Researcher: The target is a bacterial BrnT family toxin: MFEWDENKASLNLKKHGISFEKTQSCFSDPGIVMGHDLSHSGNEDRYIGIAKSEAGRILTFIFTIRRARNGKETFRIISSRQASSKERKAYPR

The starting design is a nanobody: QVQLQESGGGLVQAGGSLRLSCAASGRISINANRGWYRQAPGKERELVATIPIPTGPKYADSVRGRFTIARDNAKNTVYLQMNSLNPEDTAVYYCNANELDARTLEVLEYWGQGTQVTVSS

The predicted pose of the binder on its target:
Amino acid sequence: MFEWDENKASLNLKKHGISFEKTQSCFSDPGIVMGHDLSHSGNEDRYIGIAKSEAGRILTFIFTIRRARNGKETFRIISSRQASSKERKAYPR
Amino acid sequence: QVQLQESGGGLVQAGGSLRLSCAASGRISINANRGWYRQAPGKERELVATIPIPTGPKYADSVRGRFTIARDNAKNTVYLQMNSLNPEDTAVYYCNANELDARTLEVLEYWGQGTQVTVSS
Repeated sequence: MFEWDENKASLNLKKHGISFEKTQSCFSDPGIVMGHDLSHSGNEDRYIGIAKSEAGRILTFIFTIRRARNGKETFRIISSRQASSKERKAYPR
Repeated sequence: QVQLQESGGGLVQAGGSLRLSCAASGRISINANRGWYRQAPGKERELVATIPIPTGPKYADSVRGRFTIARDNAKNTVYLQMNSLNPEDTAVYYCNANELDARTLEVLEYWGQGTQVTVSS
């Protein structure tokens, strides 16, 4: 399950040219790598992901994960952009 | 520090089944990519299956339809159910976890010690 703030999604599209819908497709990439973003984990646990979208571009995105009592997970997309050269090197392919 | 421990290996007759377990200790991220690799004598280590969050499982062609990877987040454990085993499945099986270090942008890689699976005819 995925969610996001629509105002943040609009700002992200304007600033980076990347929709959160496209970013959602990255979560289906078996080559996805993720890590805990300690610099932004104050009030909530934030994660950085690097993965290929369905359009073939490697994106870097920030998200949070919320887990329900039944174990169901909701991924909240916070920001997304095209991966830098350094970030592309972390992608396994 | 993260440690991975495999269990469930052993000797089994062709056509039989085994279930491997990989328990993680320490603070592994729930979003770490978890998987199984195997290495037969004289061969390179090869991917068997992965189950990255939130993607569904992925399998090598040689095991698709026979092996099932599953994740139990409450126990921090990943399983490999192996059915319809044949002698070609004989190998040391290693569990693996990968996660991105957000500060350095390096992939941290963790491996278990391996568990032997031997399939006799």

How does it sit?

Modeller: Every structure and shift in binding here is a computed prediction, not a measurement. Numbering runs sequentially along each chain, without an antibody scheme. In the binder's CDR1, I30 meets target R67, and N31 meets target M34 and Y47. In CDR2, I53, P54 and T55 cover target F75, F27 and S28. In CDR3, L100 nestles among target V33, M34, I48 and I50, with a backbone-to-backbone hydrogen bond to M34. Binder A102 touches target D37, while binder L105 and V107 lie along target helix residues K86, E87 and A90, with V107 also reaching target V33.

Researcher: Take P to R at position 52, P to L at 54, K to R at 58 and L to K at 100. True or false: binding stays about equal?

Modeller: False; it is predicted to be worse, so the start remains the current lead. The variant can't be placed reliably. Putting a charge into L100's hydrophobic surroundings is a plausible cause, but the four changes can't be separated.

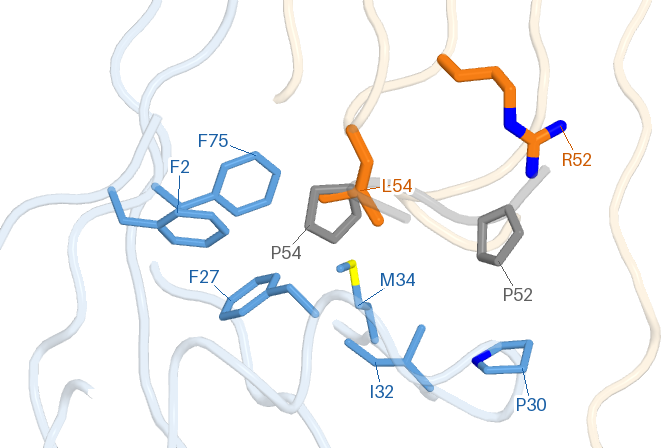
P to L at 54 and P to R at 52, old side chains gray and new orange, with target residues including F27, I32 and F75 in blue. Here and below, any dashes link polar atoms that lie close in one sampled model; only those that persist from model to model count as bonds in the text.

Researcher: Rate P to L at position 52 with E to M at 99: positive, negative or null?

Modeller: Null for predicted affinity, most likely, so neither is kept. Leucine rests against target I32, which proline only grazes, while position 99 just brushes target M34 either way.

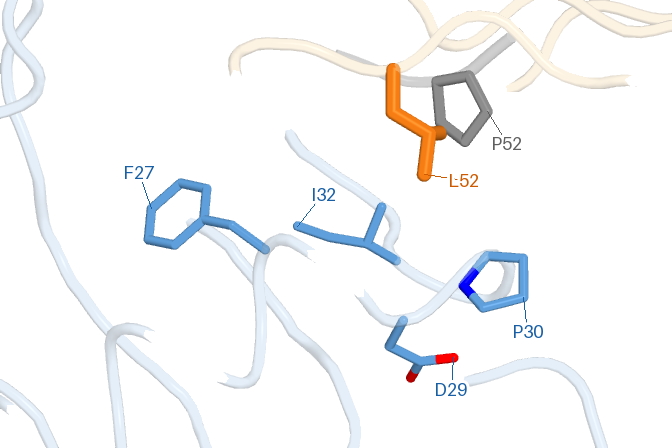
P to L at 52, with target F27, P30 and I32.

Researcher: Assume T to G at position 55. Is binding predicted to drop?

Modeller: No, it's predicted to stay level, and the lead stands. Glycine gives up threonine's contacts with target F27 and S28, which suggests they contribute little.

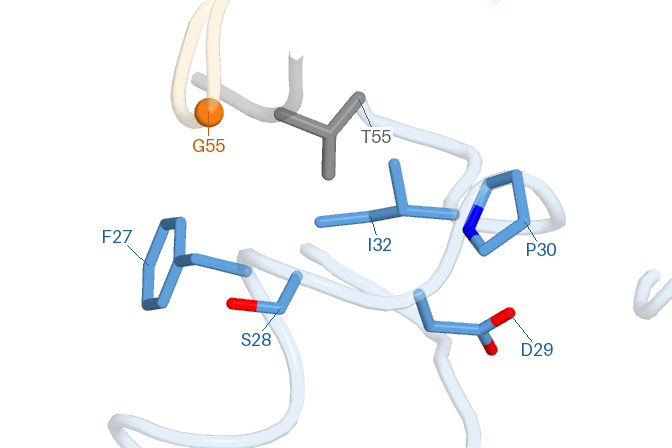
T to G at 55, with target F27 and S28.

Researcher: Does P to T at position 54 with L to E at 105 outperform the current lead?

Modeller: No, it's predicted to underperform and is dropped. Its binding pose is uncertain. In the lead, P54 touches target F27 and F75, and L105 touches target K86 and E87. Threonine may suit those rings poorly, or glutamate may be repelled by E87.

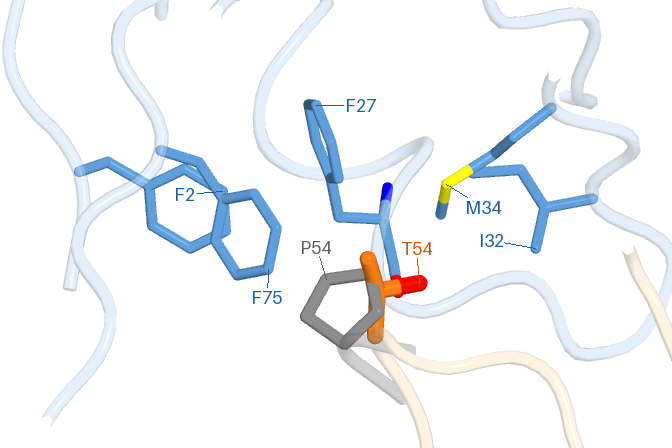
P to T at 54, with target F27 and F75.

Researcher: If we swap I to L at position 53 and V to I at 107, does the binder hold on differently?

Modeller: Not really; the predicted hold is the same, and the lead stays. Position 53 trades solid contact with target F75 for glancing ones with I65, R67, E73 and F75. Position 107 still meets target V33 and A90.

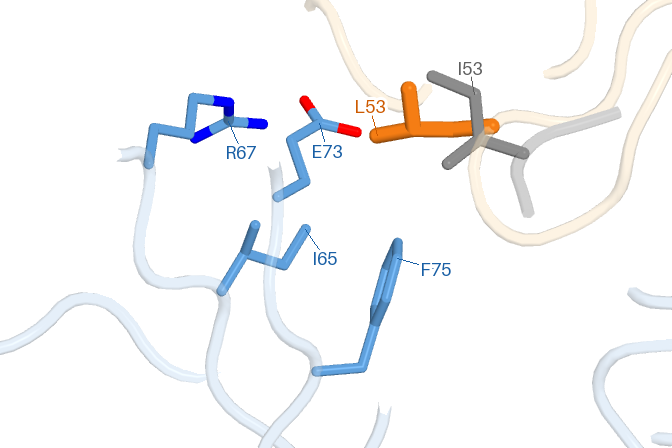
I to L at 53, with target I65, R67, E73 and F75.

Researcher: Does combining I to L at position 53, E to L at 99, L to Q at 105 and V to I at 107 sacrifice strength?

Modeller: Yes, predicted strength falls, and the set is discarded. There is no dependable structure to inspect. The changes at 53 and 107 are tolerated together, so suspicion falls on 99 or 105; glutamine may replace leucine poorly against the hydrocarbon parts of target K86 and E87.

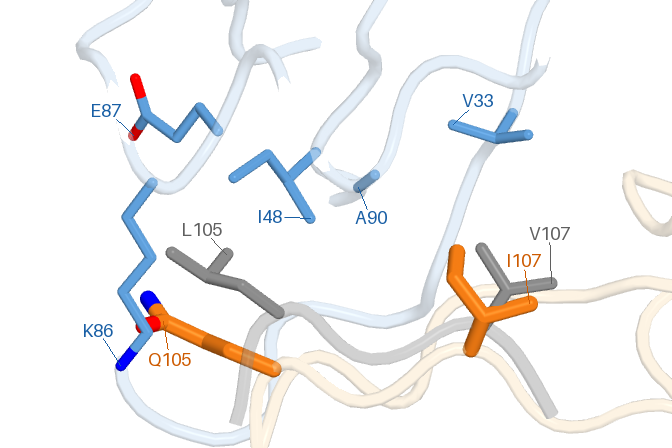
L to Q at 105 and V to I at 107, laid onto the earlier design's pose, with target V33, K86, E87 and A90.

Researcher: With L to D at position 105 and V to R at 107, binding matches the current lead. True or false?

Modeller: False; the variant is expected to bind worse and isn't kept. Its placement is unresolved, but two charged groups replace hydrophobic side chains that cover target V33 and the helix, a surface that seems to prefer nonpolar partners.

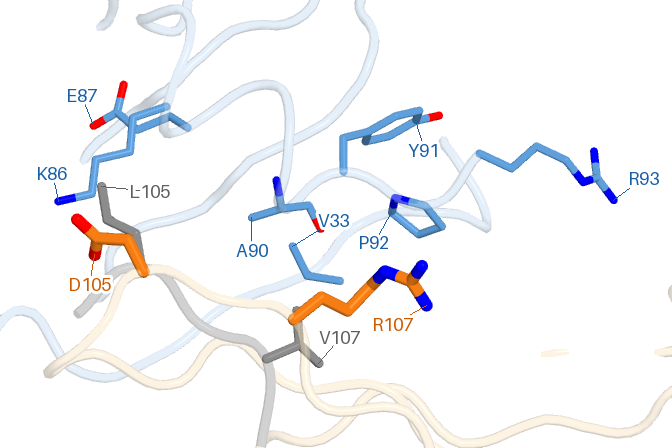
V to R at 107 and L to D at 105, with target V33, K86, E87 and A90.

Researcher: How would you rate I to Y at position 53 with P to F at 54?

Modeller: Most likely positive for predicted affinity, and this becomes the current lead. Where isoleucine leans on target F75, Y53 lies against target E73 and hydrogen-bonds to it and R67. F54 keeps proline's target partners, F27 and F75, and adds I32, M34 and F63, although binder T55 loses target F27. One ring plausibly fills a hydrophobic hollow while the other reaches its polar rim, but neither can take sole credit.

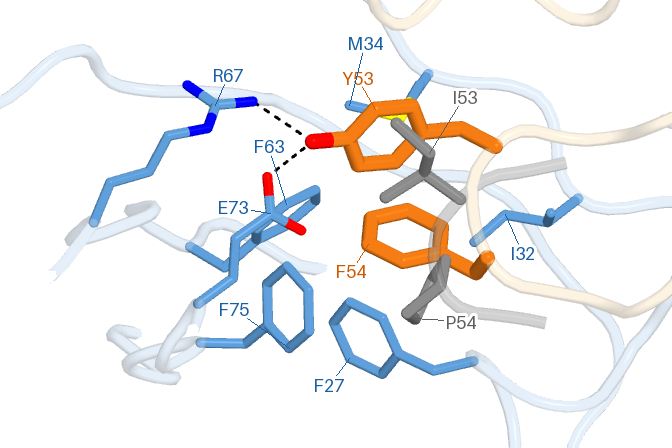
P to F at 54 and I to Y at 53, with target F27, F63, R67, E73 and F75.

Researcher: Suppose P to F at position 52 and T to W at 55. Would binding drop?

Modeller: Yes, it's predicted to drop, so the lead stands. F52 loses proline's faint touch on target P30, W55 meets target I32 instead of S28 and P30, and binder N31 loses a hydrogen bond to target Y47. Two more large rings may overcrowd this loop.

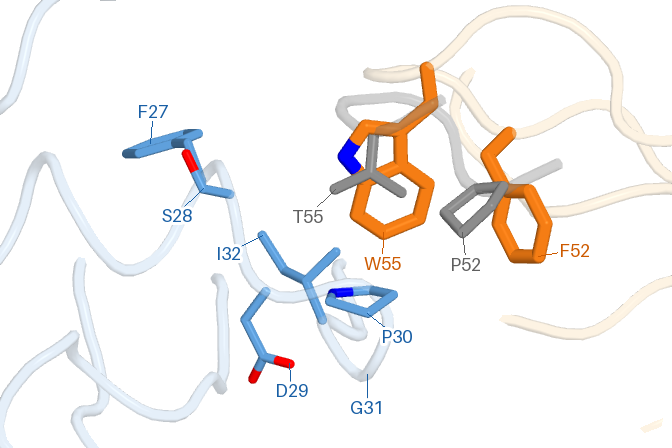
T to W at 55 and P to F at 52, with target S28, P30 and I32.

Researcher: Does N to V at position 31 outperform the current lead?

Modeller: Yes, it's predicted to, and it takes over. Valine gives up the hydrogen bond to target Y47 but stays against M34 and Y47 and adds G35. Binder I30 gains target Y47 and binder Y53 gains target I65, while binder K58 slips from target P30. Nonpolar fit appears to matter more here than that bond.

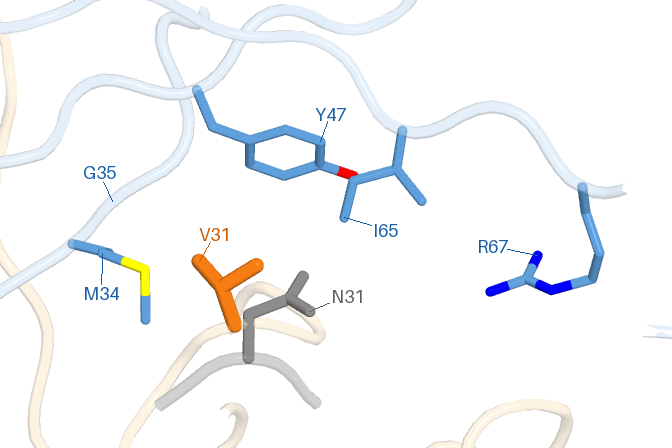
N to V at 31, with target M34, G35 and Y47.

Researcher: Does swapping K to R at position 58 alter the hold?

Modeller: Not really; the modelled hold is as before, so lysine stays. Both positively charged side chains only skim target P30.

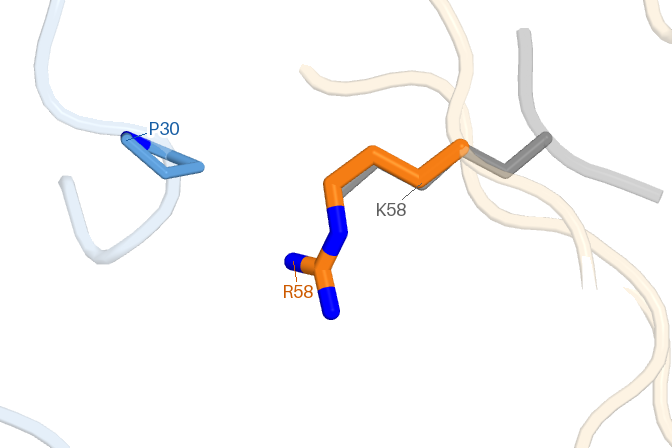
K to R at 58, with target P30.

Researcher: Does T to F at position 55 with E to R at 99 sacrifice strength?

Modeller: Yes, computed strength falls, and both are dropped. F55 spreads over target S28, D29 and P30, where threonine only brushes S28, and position 99 still grazes target M34. Binder A102 gains target D37, but binder I30 and L105 lose target Y47 and K86, respectively. Those losses, or the charge reversal, may outweigh the new contacts.

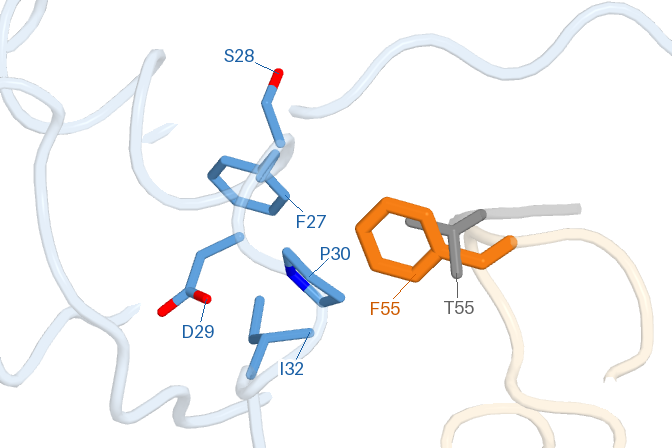
T to F at 55, with target S28, D29 and P30.

Researcher: True or false: P to T at position 57 with V to I at 107 leaves binding about equal?

Modeller: False; predicted binding improves, and both join the lead. Position 107 shifts from target A90 to V33, while 57 makes no lasting contact either way. The same isoleucine appears in an earlier level round, so the contacts don't settle the cause.

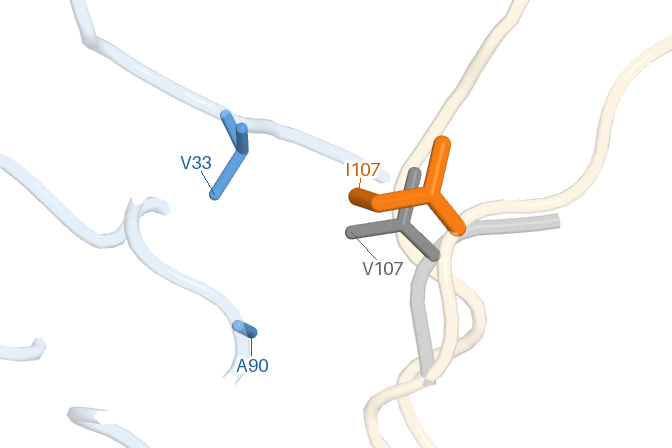
V to I at 107, with target V33 and A90.

Researcher: Rate P to T at position 52 with G to N at 56.

Modeller: Positive, most likely, for predicted affinity; both carry forward. Two positions without stable contacts now engage. T52 sits against target P30 and I32, and N56 touches target S28 and P30 and hydrogen-bonds to the backbone of F27. Binder N33 gains a bond to target I32's backbone, and binder Y53 and K58 settle against target E73 and P30, respectively, though binder I30 loses target Y47. Compact polar side chains seem to suit this stretch, with its accessible backbone.

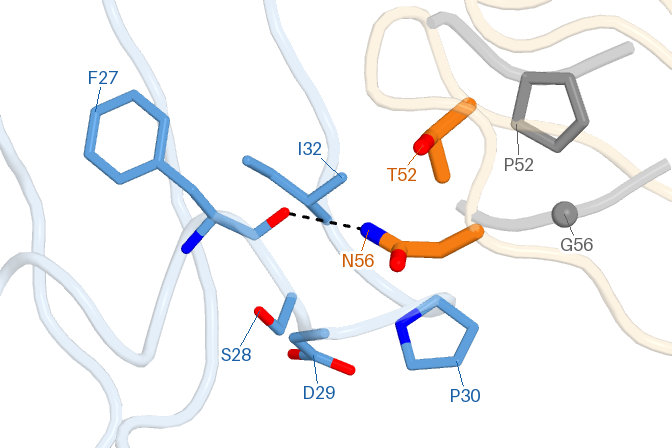
G to N at 56 and P to T at 52, with target F27, S28, P30 and I32.

Researcher: Assume I to P at binder position 30. Does binding drop?

Modeller: No, it's predicted to stay level, and the lead is unchanged. Isoleucine's light touch on target Y47 disappears, as does binder V31's contact with target G35, apparently at little cost.

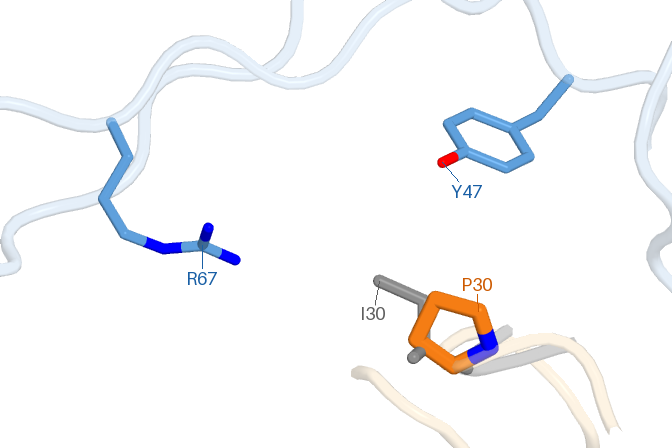
I to P at 30, with target Y47 and R67.

Researcher: Take Y to L at position 53, K to D at 58, L to S at 100 and I to S at 107. Does that outperform the current lead?

Modeller: No, it's predicted to bind far worse and is discarded. Position 53 keeps target F75 but loses I65 and E73, hydrogen bond included. D58 leaves target P30, and S107 leaves target V33. S100 retains the backbone bond to target M34 but loses leucine's fit against M34, I48 and I50. Binder A102 picks up target D37. Stripping so much hydrophobic contact probably hurts, though no single change is isolated.

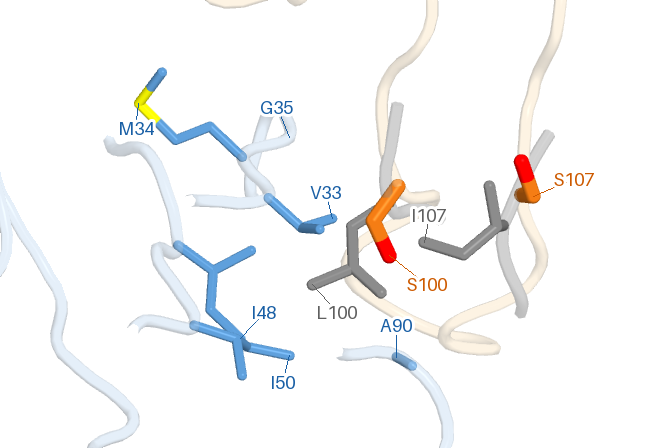
L to S at 100 and I to S at 107, with target V33, M34, I48 and I50.

Researcher: With A to S at position 102, does the binder hold on any differently?

Modeller: Not really, by prediction, so the lead stays. Alanine grazes target H36, D37 and I48, whereas serine hydrogen-bonds to H36's backbone. That bond may only repay the cost of taking the hydroxyl out of water.

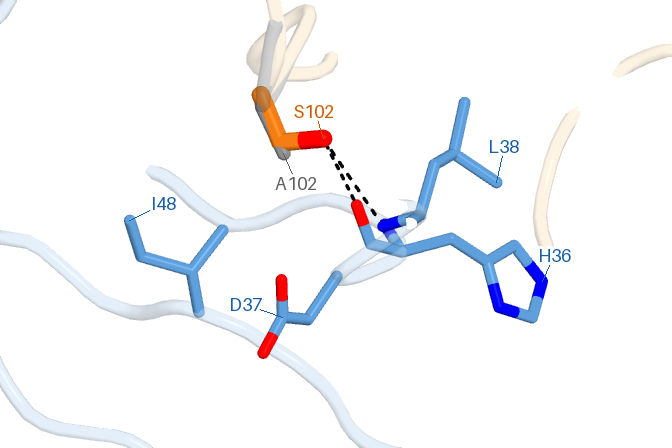
A to S at 102, with target H36, D37, L38 and I48.

Researcher: Does combining I to P at position 30, A to S at 32, K to R at 58 and A to S at 102 sacrifice strength?

Modeller: No, predicted strength improves, making this the current lead. Binder P30 rests on target Y47, which isoleucine only brushes, and S102 replaces alanine's light contacts with bonds to the backbones of target H36 and L38. R58 keeps lysine's contact with target P30, binder position 32 still has no stable partner, and binder F54 loses target I32. Three of these changes are level individually, so the gain may come from their combination or an indirect effect of S32.

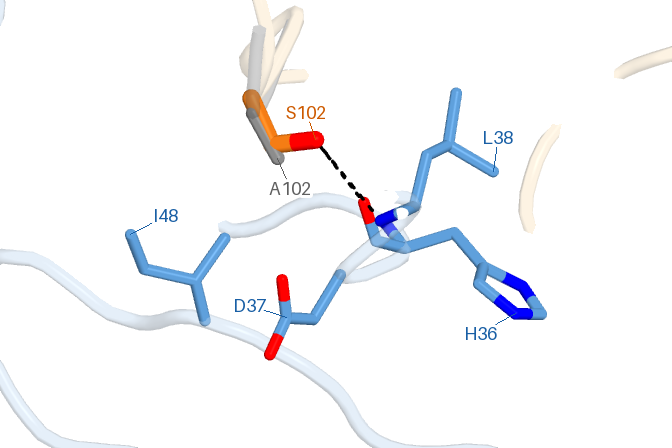
A to S at 102 in the combined variant, with target H36, D37, L38 and I48.

Researcher: Which design is best overall?

Modeller: That one, with a confidently modelled interface and predicted binding far better than the start: QVQLQESGGGLVQAGGSLRLSCAASGRISPVSNRGWYRQAPGKERELVATITYFTNTRYADSVRGRFTIARDNAKNTVYLQMNSLNPEDTAVYYCNANELDSRTLEILEYWGQGTQVTVSS

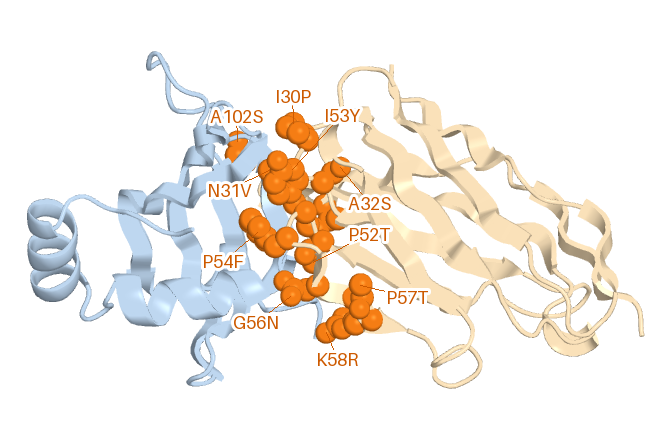
The whole final complex, target pale blue and binder pale orange, with side chains that differ from the start as orange spheres.

Researcher: What does this target want from a binder?

Modeller: The predictions favor a hydrophobic centre: binder V31 against target M34 and Y47, aromatic F54 among target F27, F63 and F75, and L100 against target M34, I48 and I50. Nonpolar binder L105 and I107 cover the target helix and V33.

Around that centre they favor hydrogen bonds, from binder Y53 to target E73 and from binder N33, N56 and S102 to the target backbone, with a compact T52 beside target P30 and I32.

They disfavor charged or polar replacements at binder positions 100, 105 and 107, and large rings at 55. Those warnings come from combined changes, as does every gain except V31, so most single-position preferences remain inferences.